Target, a bacterial DUF4180 domain-containing protein: MDRFDEIAGETVLFAAADGSPIAGPTDVADLIGEAFSREARTIVLPVARLDPRFLVLSSRIAGEVIQKFTNYGFRVVILGDVSTAAAGSEPLQAFIRESNRGEGLWFLDDEAGLRARLER

Starting nanobody, numbered sequentially rather than by an antibody scheme: QVQLVETGGGLVQAGGSLRLSCVASGGTLFIVFMGWFRQAPGKERDFVAGIAANGVDPYYQDSVKGRFTISRDNAKNTVYLQMNSLKPEDTAVYYCKAIVLNIRVPFERYSVWGRGTLVTVSS

Predicted structure:
Amino acid sequence: MDRFDEIAGETVLFAAADGSPIAGPTDVADLIGEAFSREARTIVLPVARLDPRFLVLSSRIAGEVIQKFTNYGFRVVILGDVSTAAAGSEPLQAFIRESNRGEGLWFLDDEAGLRARLER
Amino acid sequence: QVQLVETGGGLVQAGGSLRLSCVASGGTLFIVFMGWFRQAPGKERDFVAGIAANGVDPYYQDSVKGRFTISRDNAKNTVYLQMNSLKPEDTAVYYCKAIVLNIRVPFERYSVWGRGTLVTVSS
Repeated sequence: MDRFDEIAGETVLFAAADGSPIAGPTDVADLIGEAFSREARTIVLPVARLDPRFLVLSSRIAGEVIQKFTNYGFRVVILGDVSTAAAGSEPLQAFIRESNRGEGLWFLDDEAGLRARLER
Repeated sequence: QVQLVETGGGLVQAGGSLRLSCVASGGTLFIVFMGWFRQAPGKERDFVAGIAANGVDPYYQDSVKGRFTISRDNAKNTVYLQMNSLKPEDTAVYYCKAIVLNIRVPFERYSVWGRGTLVTVSS
């Protein structure tokens, strides 16, 4: 079940880990509606919720999904262990590094890291 | 600045229909979402329906799915809520809301609310 939490003065939507896989922009419409309904600014996607091809950059799934969120001004957080996918893909490693330098997309290991990042 | 004006509220018998309109004016280019919330007497304001500015991805509270339809006319900067099969529990003041991007600060956005329009559903 999706969860909301207040962190550093903002509402954060945590998508449930055990839902339908996110494989394209149409799969996140309900999350966007939920975020709108509760005025969440940041949407957290656990790695377990992602289609297996999501982190394969040539699939374009991540790019299209993330673009939909950022078009509406949401911050997206990919939460969990992506080290196996990253180890096999220098483009993904670079994408993660560059994303983490900005404000719109973060790859973080766990909720404690997210809390620390939002509080700084 | 963005301003929202709701119309279309009124008194209707249970089972009836109403169509609410919300017209946006001002800096409407940066509106990314519009939608409806409602507040019944003594209750918190509650989400009803919302739609992205591009007219796709409508989202509905479960209690109104199948009965209410949200739509957008971009040429008129207007969002509509078609309310069918109305029930007494739908009685509330209905507020239009817009989310507007702040172009001067990346990933900042703000909400704008209308004044509300009263919908009364009698049994």

The site centers on target helices bearing Phe36 and Tyr72, flanked by loops carrying Glu39, Arg41, Gly73 and Phe74. The nanobody initially covers the aromatic rings with Val32 and Phe33 of CDR1, Ala52 of CDR2, and Ile99 and Arg109 of CDR3. All structures and binding effects here come from a model, with nothing measured in the lab.

The first mutant, F33K/F107L, is predicted to bind far more weakly than the starting design. Binder Phe33 lies against target Phe36 and Tyr72, while CDR3's Phe107 rests on target Thr70, Glu103 and Gly104. The mutant has no reliable pose, plausibly because a charged lysine is costly to bury among aromatic rings.

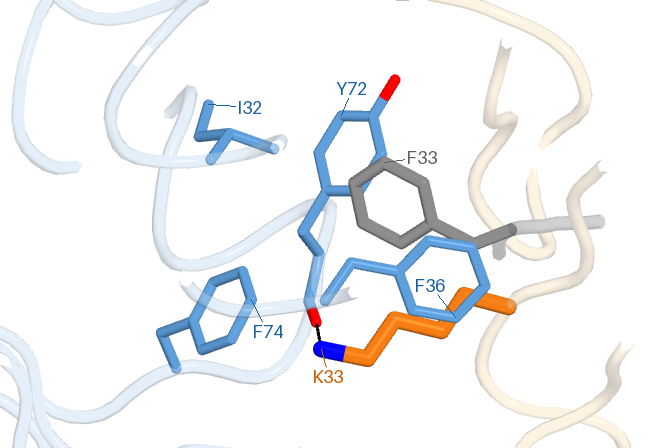
F33K near target Phe36, Tyr72 and Phe74, with the old side chain gray, the new one orange and target residues blue. Dashes in these pictures mark polar contacts in a single prediction; the discussion ignores those that don't recur across predictions.

With L101M/R109I, computed binding drops sharply. In CDR3, Leu101 only grazes the target, but Arg109 hydrogen-bonds to the backbone of target Ala40 and Tyr72 and leans on Phe74. Isoleucine's side chain cannot donate hydrogen bonds, which may be why the model finds no convincing placement.

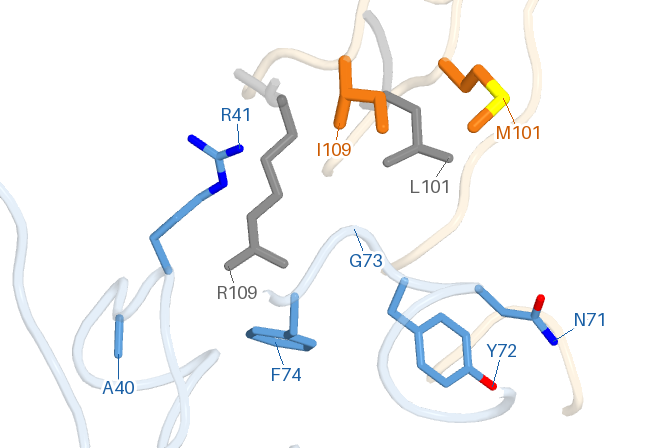
L101M/R109I laid onto the earlier pose, near target Ala40, Tyr72 and Phe74.

M34K/K97S comes out behind in the prediction. CDR1's Met34 has no consistent target contact, whereas CDR3's Lys97 forms a salt bridge with target Glu39. Serine is too short and uncharged to replace it, and the pose becomes uncertain, though the lysine at 34 may also contribute.

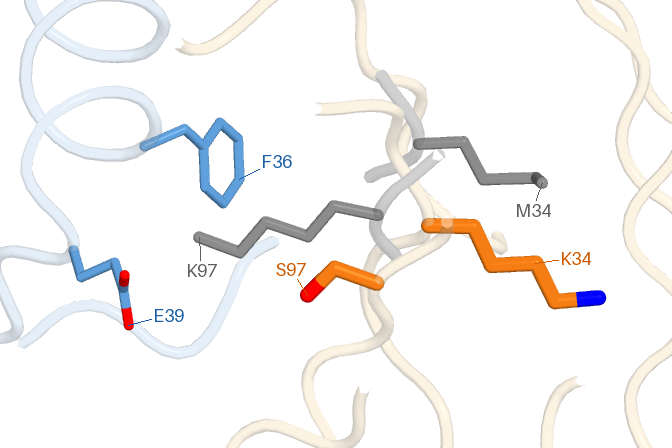
M34K/K97S beside target Phe36 and Glu39.

In CDR2, A52W/N54L is predicted to weaken binding. Binder Ala52 sits against target Tyr72, which Asn54 just brushes. No dependable pose emerges, perhaps because tryptophan is too bulky for this space.

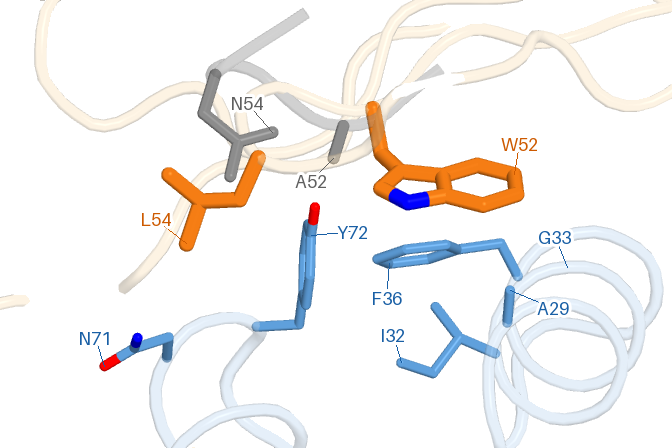
A52W/N54L near target Ile32, Phe36 and Tyr72.

Y59V/F107I is predicted to be roughly neutral. The pose shifts: CDR2 position 59 leaves target Gly33 and Glu34 for Ala29, Ile32 and Tyr72, while binder Ile107 loses steady contact. A new backbone hydrogen bond from binder Gly50 to target Tyr72 may help offset the losses. The starting design remains the current lead.

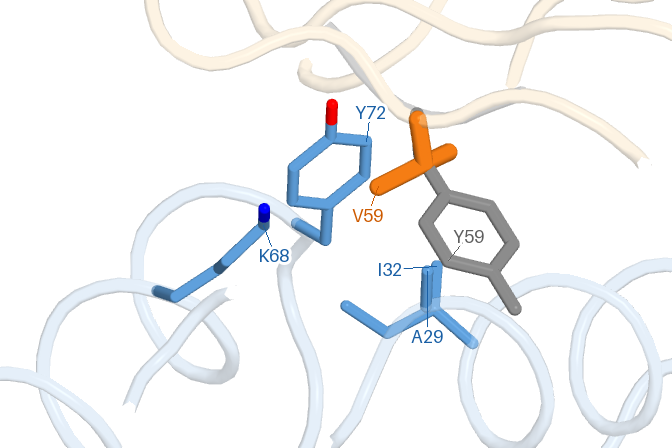
Y59V near target Ala29, Ile32 and Tyr72, with the old binder laid onto the new pose.

For A52L/P58T, computed binding goes up substantially, and this mutant becomes the current lead. Where binder Ala52 reached only target Tyr72, leucine also meets Ile32 and Phe36, suggesting that a medium-sized nonpolar side chain fills this hydrophobic patch well. Neighboring Thr58 hardly reaches target Asp30, but removing proline could alter CDR2's backbone, so the credit cannot be divided.

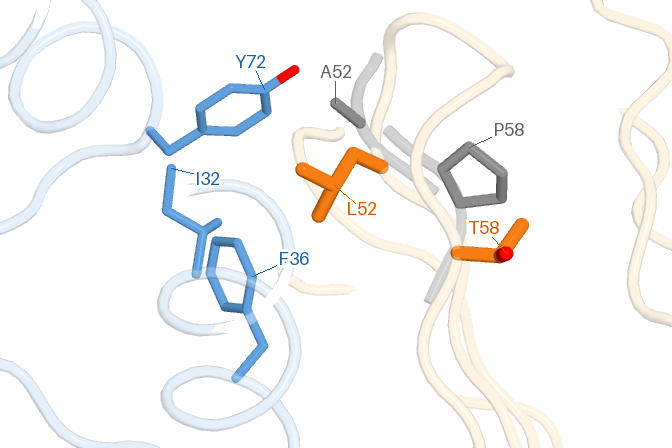
A52L/P58T with target Ile32, Phe36 and Tyr72.

L52E/F107L is predicted to be strongly deleterious. It puts a carboxylate where binder Leu52 meets the target's hydrophobic patch, and shrinks the Phe107 side chain lying on target Glu103 and Gly104. The model cannot settle on a pose, with the buried charge the likelier cause.

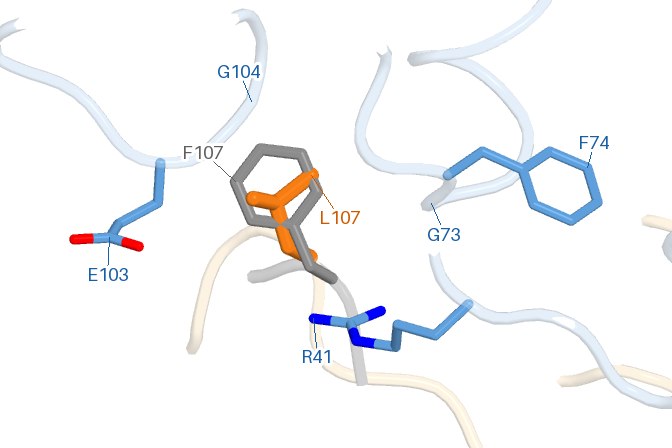
F107L near target Arg41, Glu103 and Gly104.

D57E/K97R comes out far behind in the prediction. CDR2 position 57 keeps its salt bridge to target Lys68, though it leaves Ala29. Binder Arg97 still pairs with target Glu39 and adds a hydrogen bond to the Phe36 backbone. These contacts do not explain so large a drop.

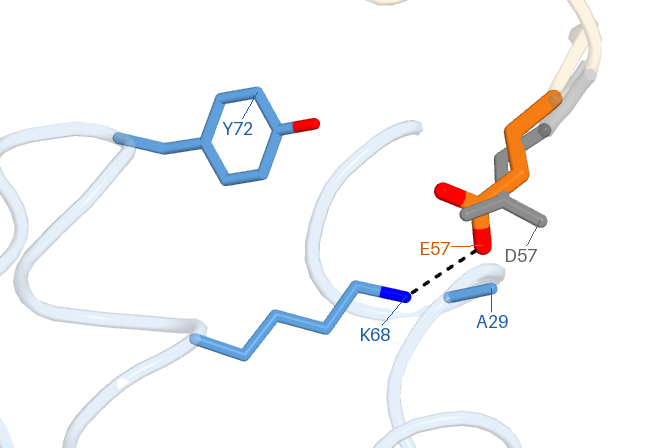
D57E beside target Ala29 and Lys68.

V32W/R109D is predicted to weaken binding severely, and no trustworthy pose remains. Binder Val32 fits against target Phe36 and Tyr72, where tryptophan may crowd the interface. Aspartate at 109 might seem suited to nearby target Arg41, but it lacks arginine's reach to Phe36 and Phe74 and cannot donate the hydrogen bond to Ala40.

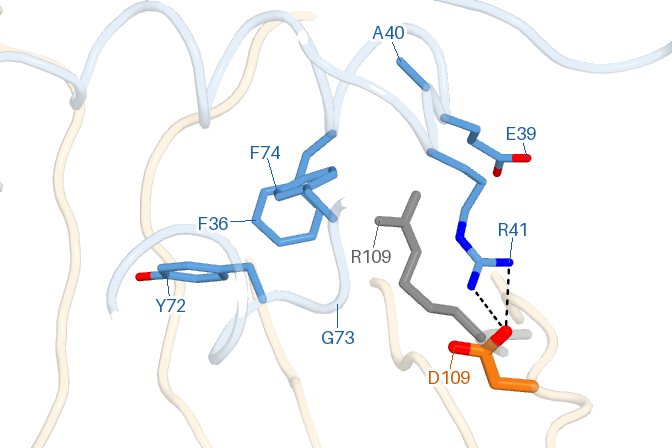
R109D near target Phe36, Ala40, Arg41 and Phe74.

Computed binding goes down with A53L/K97L. CDR2 position 53 only skims target Tyr72, before and after. Binder Leu97 gives up the salt bridge to target Glu39, and the Asp57 bridge to target Lys68 also disappears. Lysine's lost charge is a plausible cause.

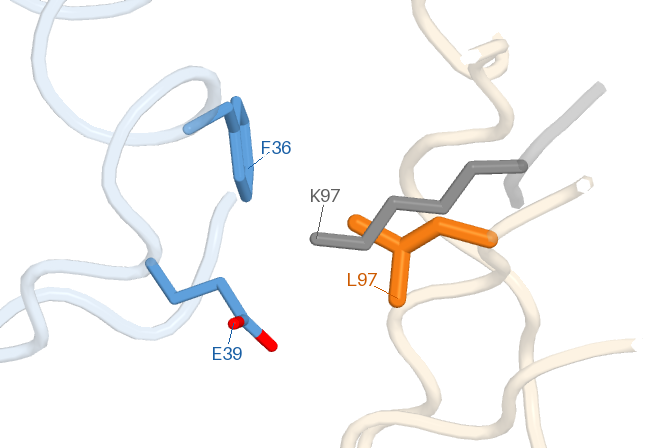
K97L beside target Phe36 and Glu39.

The mutant D57N/E108N is predicted to bind more weakly. Binder Asn57 loses the salt bridge to target Lys68, while CDR3 position 108 stays at the fringe of target Arg41. Binder Val32 also leaves target Phe36, and Phe107 loses a backbone hydrogen bond to target Arg41, so no single loss can be blamed.

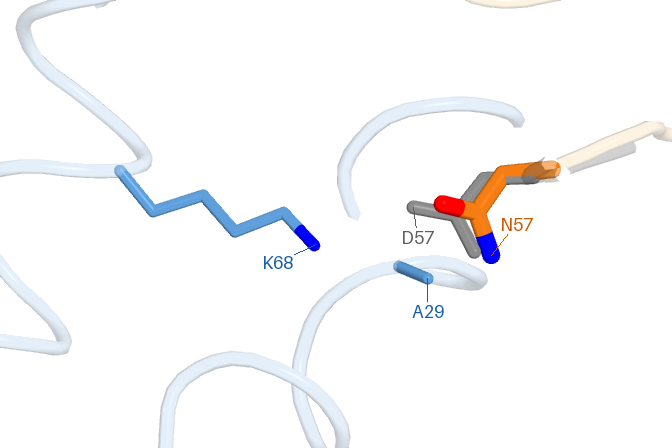
D57N beside target Ala29 and Lys68.

F33I/D57E comes out ahead in the prediction and takes over as the current lead. Binder Phe33 touched only target Phe36 in the preceding lead, whereas isoleucine reaches Phe36, Tyr72 and Phe74. A compact, branched side chain may nestle better among these rings. Binder Glu57 retains the bridge to target Lys68, and framework Phe37 and Phe47 move onto target Phe36 as Val32 and Leu52 leave it. Since D57E is tolerated here, K97R looks the likelier source of the earlier drop.

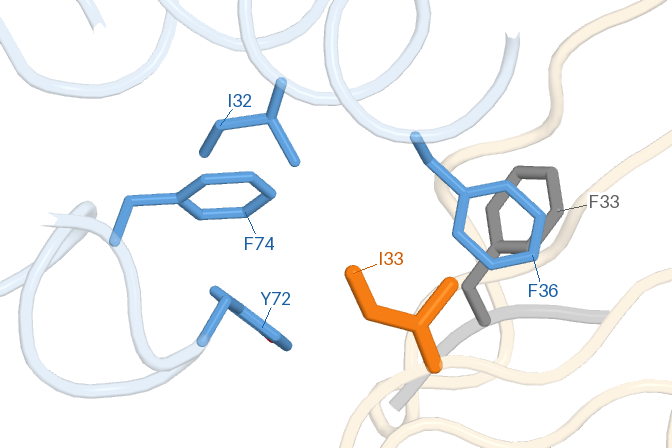
F33I among target Phe36, Tyr72 and Phe74.

E57N/S111D is predicted to strengthen binding, so both substitutions are carried forward. Binder Asn57 abandons the salt bridge to target Lys68, which therefore appears dispensable. CDR3 position 111 has no lasting target contact as serine or aspartate. Binder Leu101 settles onto target Gly73 while Arg109 releases Tyr72 and Phe74, but the contacts offer no clear reason for the gain.

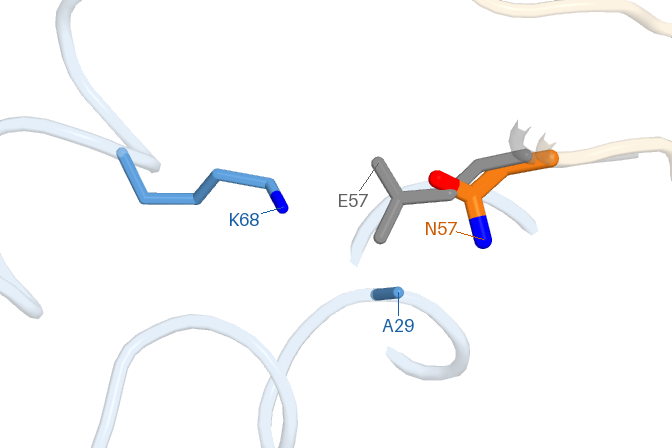
E57N beside target Ala29 and Lys68.

N54D/F107L leaves computed binding about where it was. Binder position 54 remains marginal to target Tyr72. Leu107 trades the phenylalanine's contacts with target Phe74, Arg75, Glu103 and Gly104 for Thr70, suggesting that this edge of the site does not need a ring. The current lead is kept.

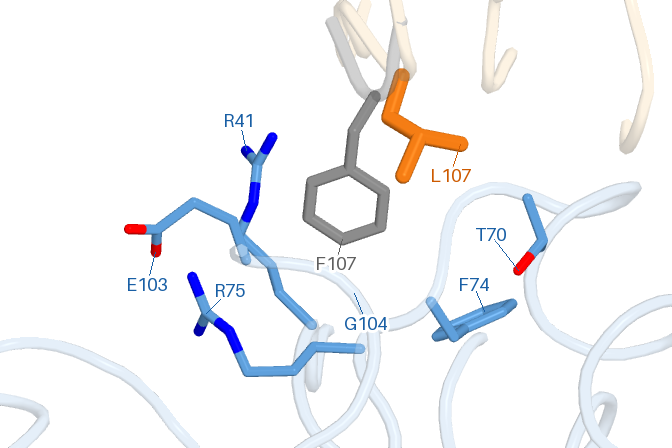
F107L near target Thr70, Phe74, Arg75, Glu103 and Gly104.

I33F/R109I is predicted to bind much more weakly, with no credible pose. It undoes binder Ile33's fit among the target's rings and removes Arg109, which now lies along target Arg41 and hydrogen-bonds to the Gly73 backbone. Earlier leads held a pose with Phe33, so losing arginine is probably the greater harm.

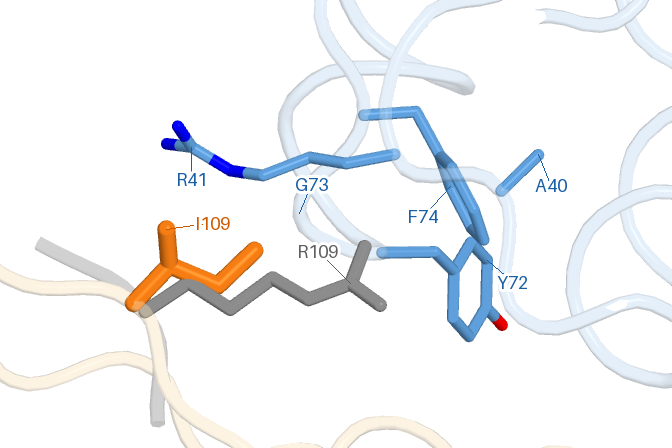
R109I laid onto the earlier pose, near target Arg41 and Gly73.

M34I/Y59V is predicted to be deleterious. Binder position 34 scarcely meets target Phe36 either way. Tyr59 rests on target Ala29 and Gly33 and hydrogen-bonds to the Ala29 backbone, while valine keeps only Gly33. Y59V was tolerated earlier in a shifted pose, so tyrosine's value may depend on this hydrogen bond, which the starting design lacked.

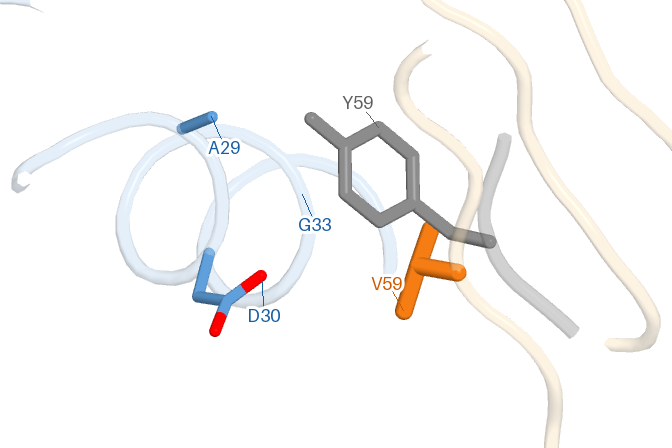
Y59V beside target Ala29, Asp30 and Gly33.

L101V/F107L is predicted to make little difference and is not adopted. Binder Val101 draws back from target Gly73, and Leu107 keeps target Glu103 and Gly104 but loses Phe74 and Arg75. Both positions seem to accept smaller hydrophobic side chains.

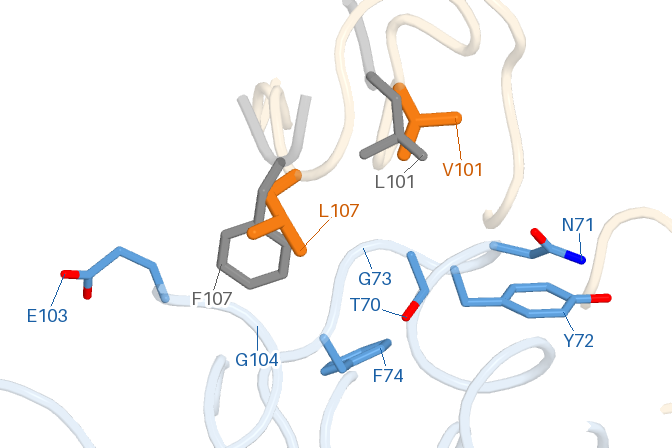
L101V/F107L near target Gly73, Phe74, Glu103 and Gly104.

The best design, F33I/A52L/D57N/P58T/S111D, has a confidently modelled interface and is predicted to bind far more tightly than the start: QVQLVETGGGLVQAGGSLRLSCVASGGTLFIVIMGWFRQAPGKERDFVAGILANGVNTYYQDSVKGRFTISRDNAKNTVYLQMNSLKPEDTAVYYCKAIVLNIRVPFERYDVWGRGTLVTVSS

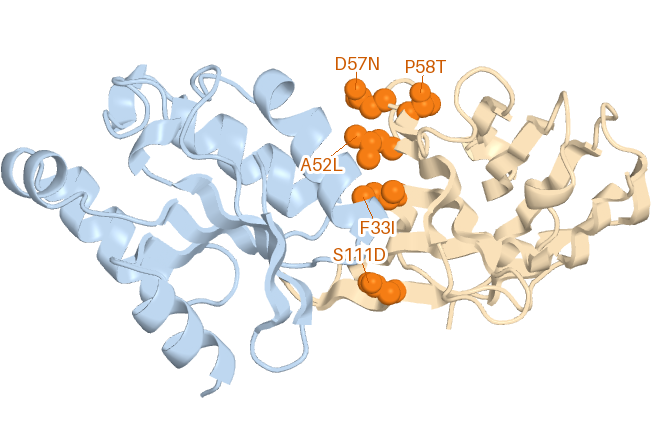
The final complex, with the target pale blue, the binder pale orange and side chains that differ from the start as orange spheres.

For this target, the predictions favor nonpolar cover over Phe36, Tyr72 and Phe74. Medium-sized aliphatic side chains suit it, with isoleucine at binder position 33 and leucine at 52, supported by Val32, Ile99 and framework Phe37 and Phe47. Around that core, they favor binder Lys97 paired with target Glu39, Tyr59 reaching the target's Ala29 backbone, and Arg109 donating a hydrogen bond to the target backbone despite the like charge of Arg41. Binder positions 101 and 107 are more forgiving, and 57 need not be acidic.

Because substitutions came in pairs, the individual roles are inferences. With that caveat, the predictions argue against charge at binder positions 33 or 52, tryptophan at 32 or 52, and replacing Arg109 or Lys97, even by swapping that lysine for arginine.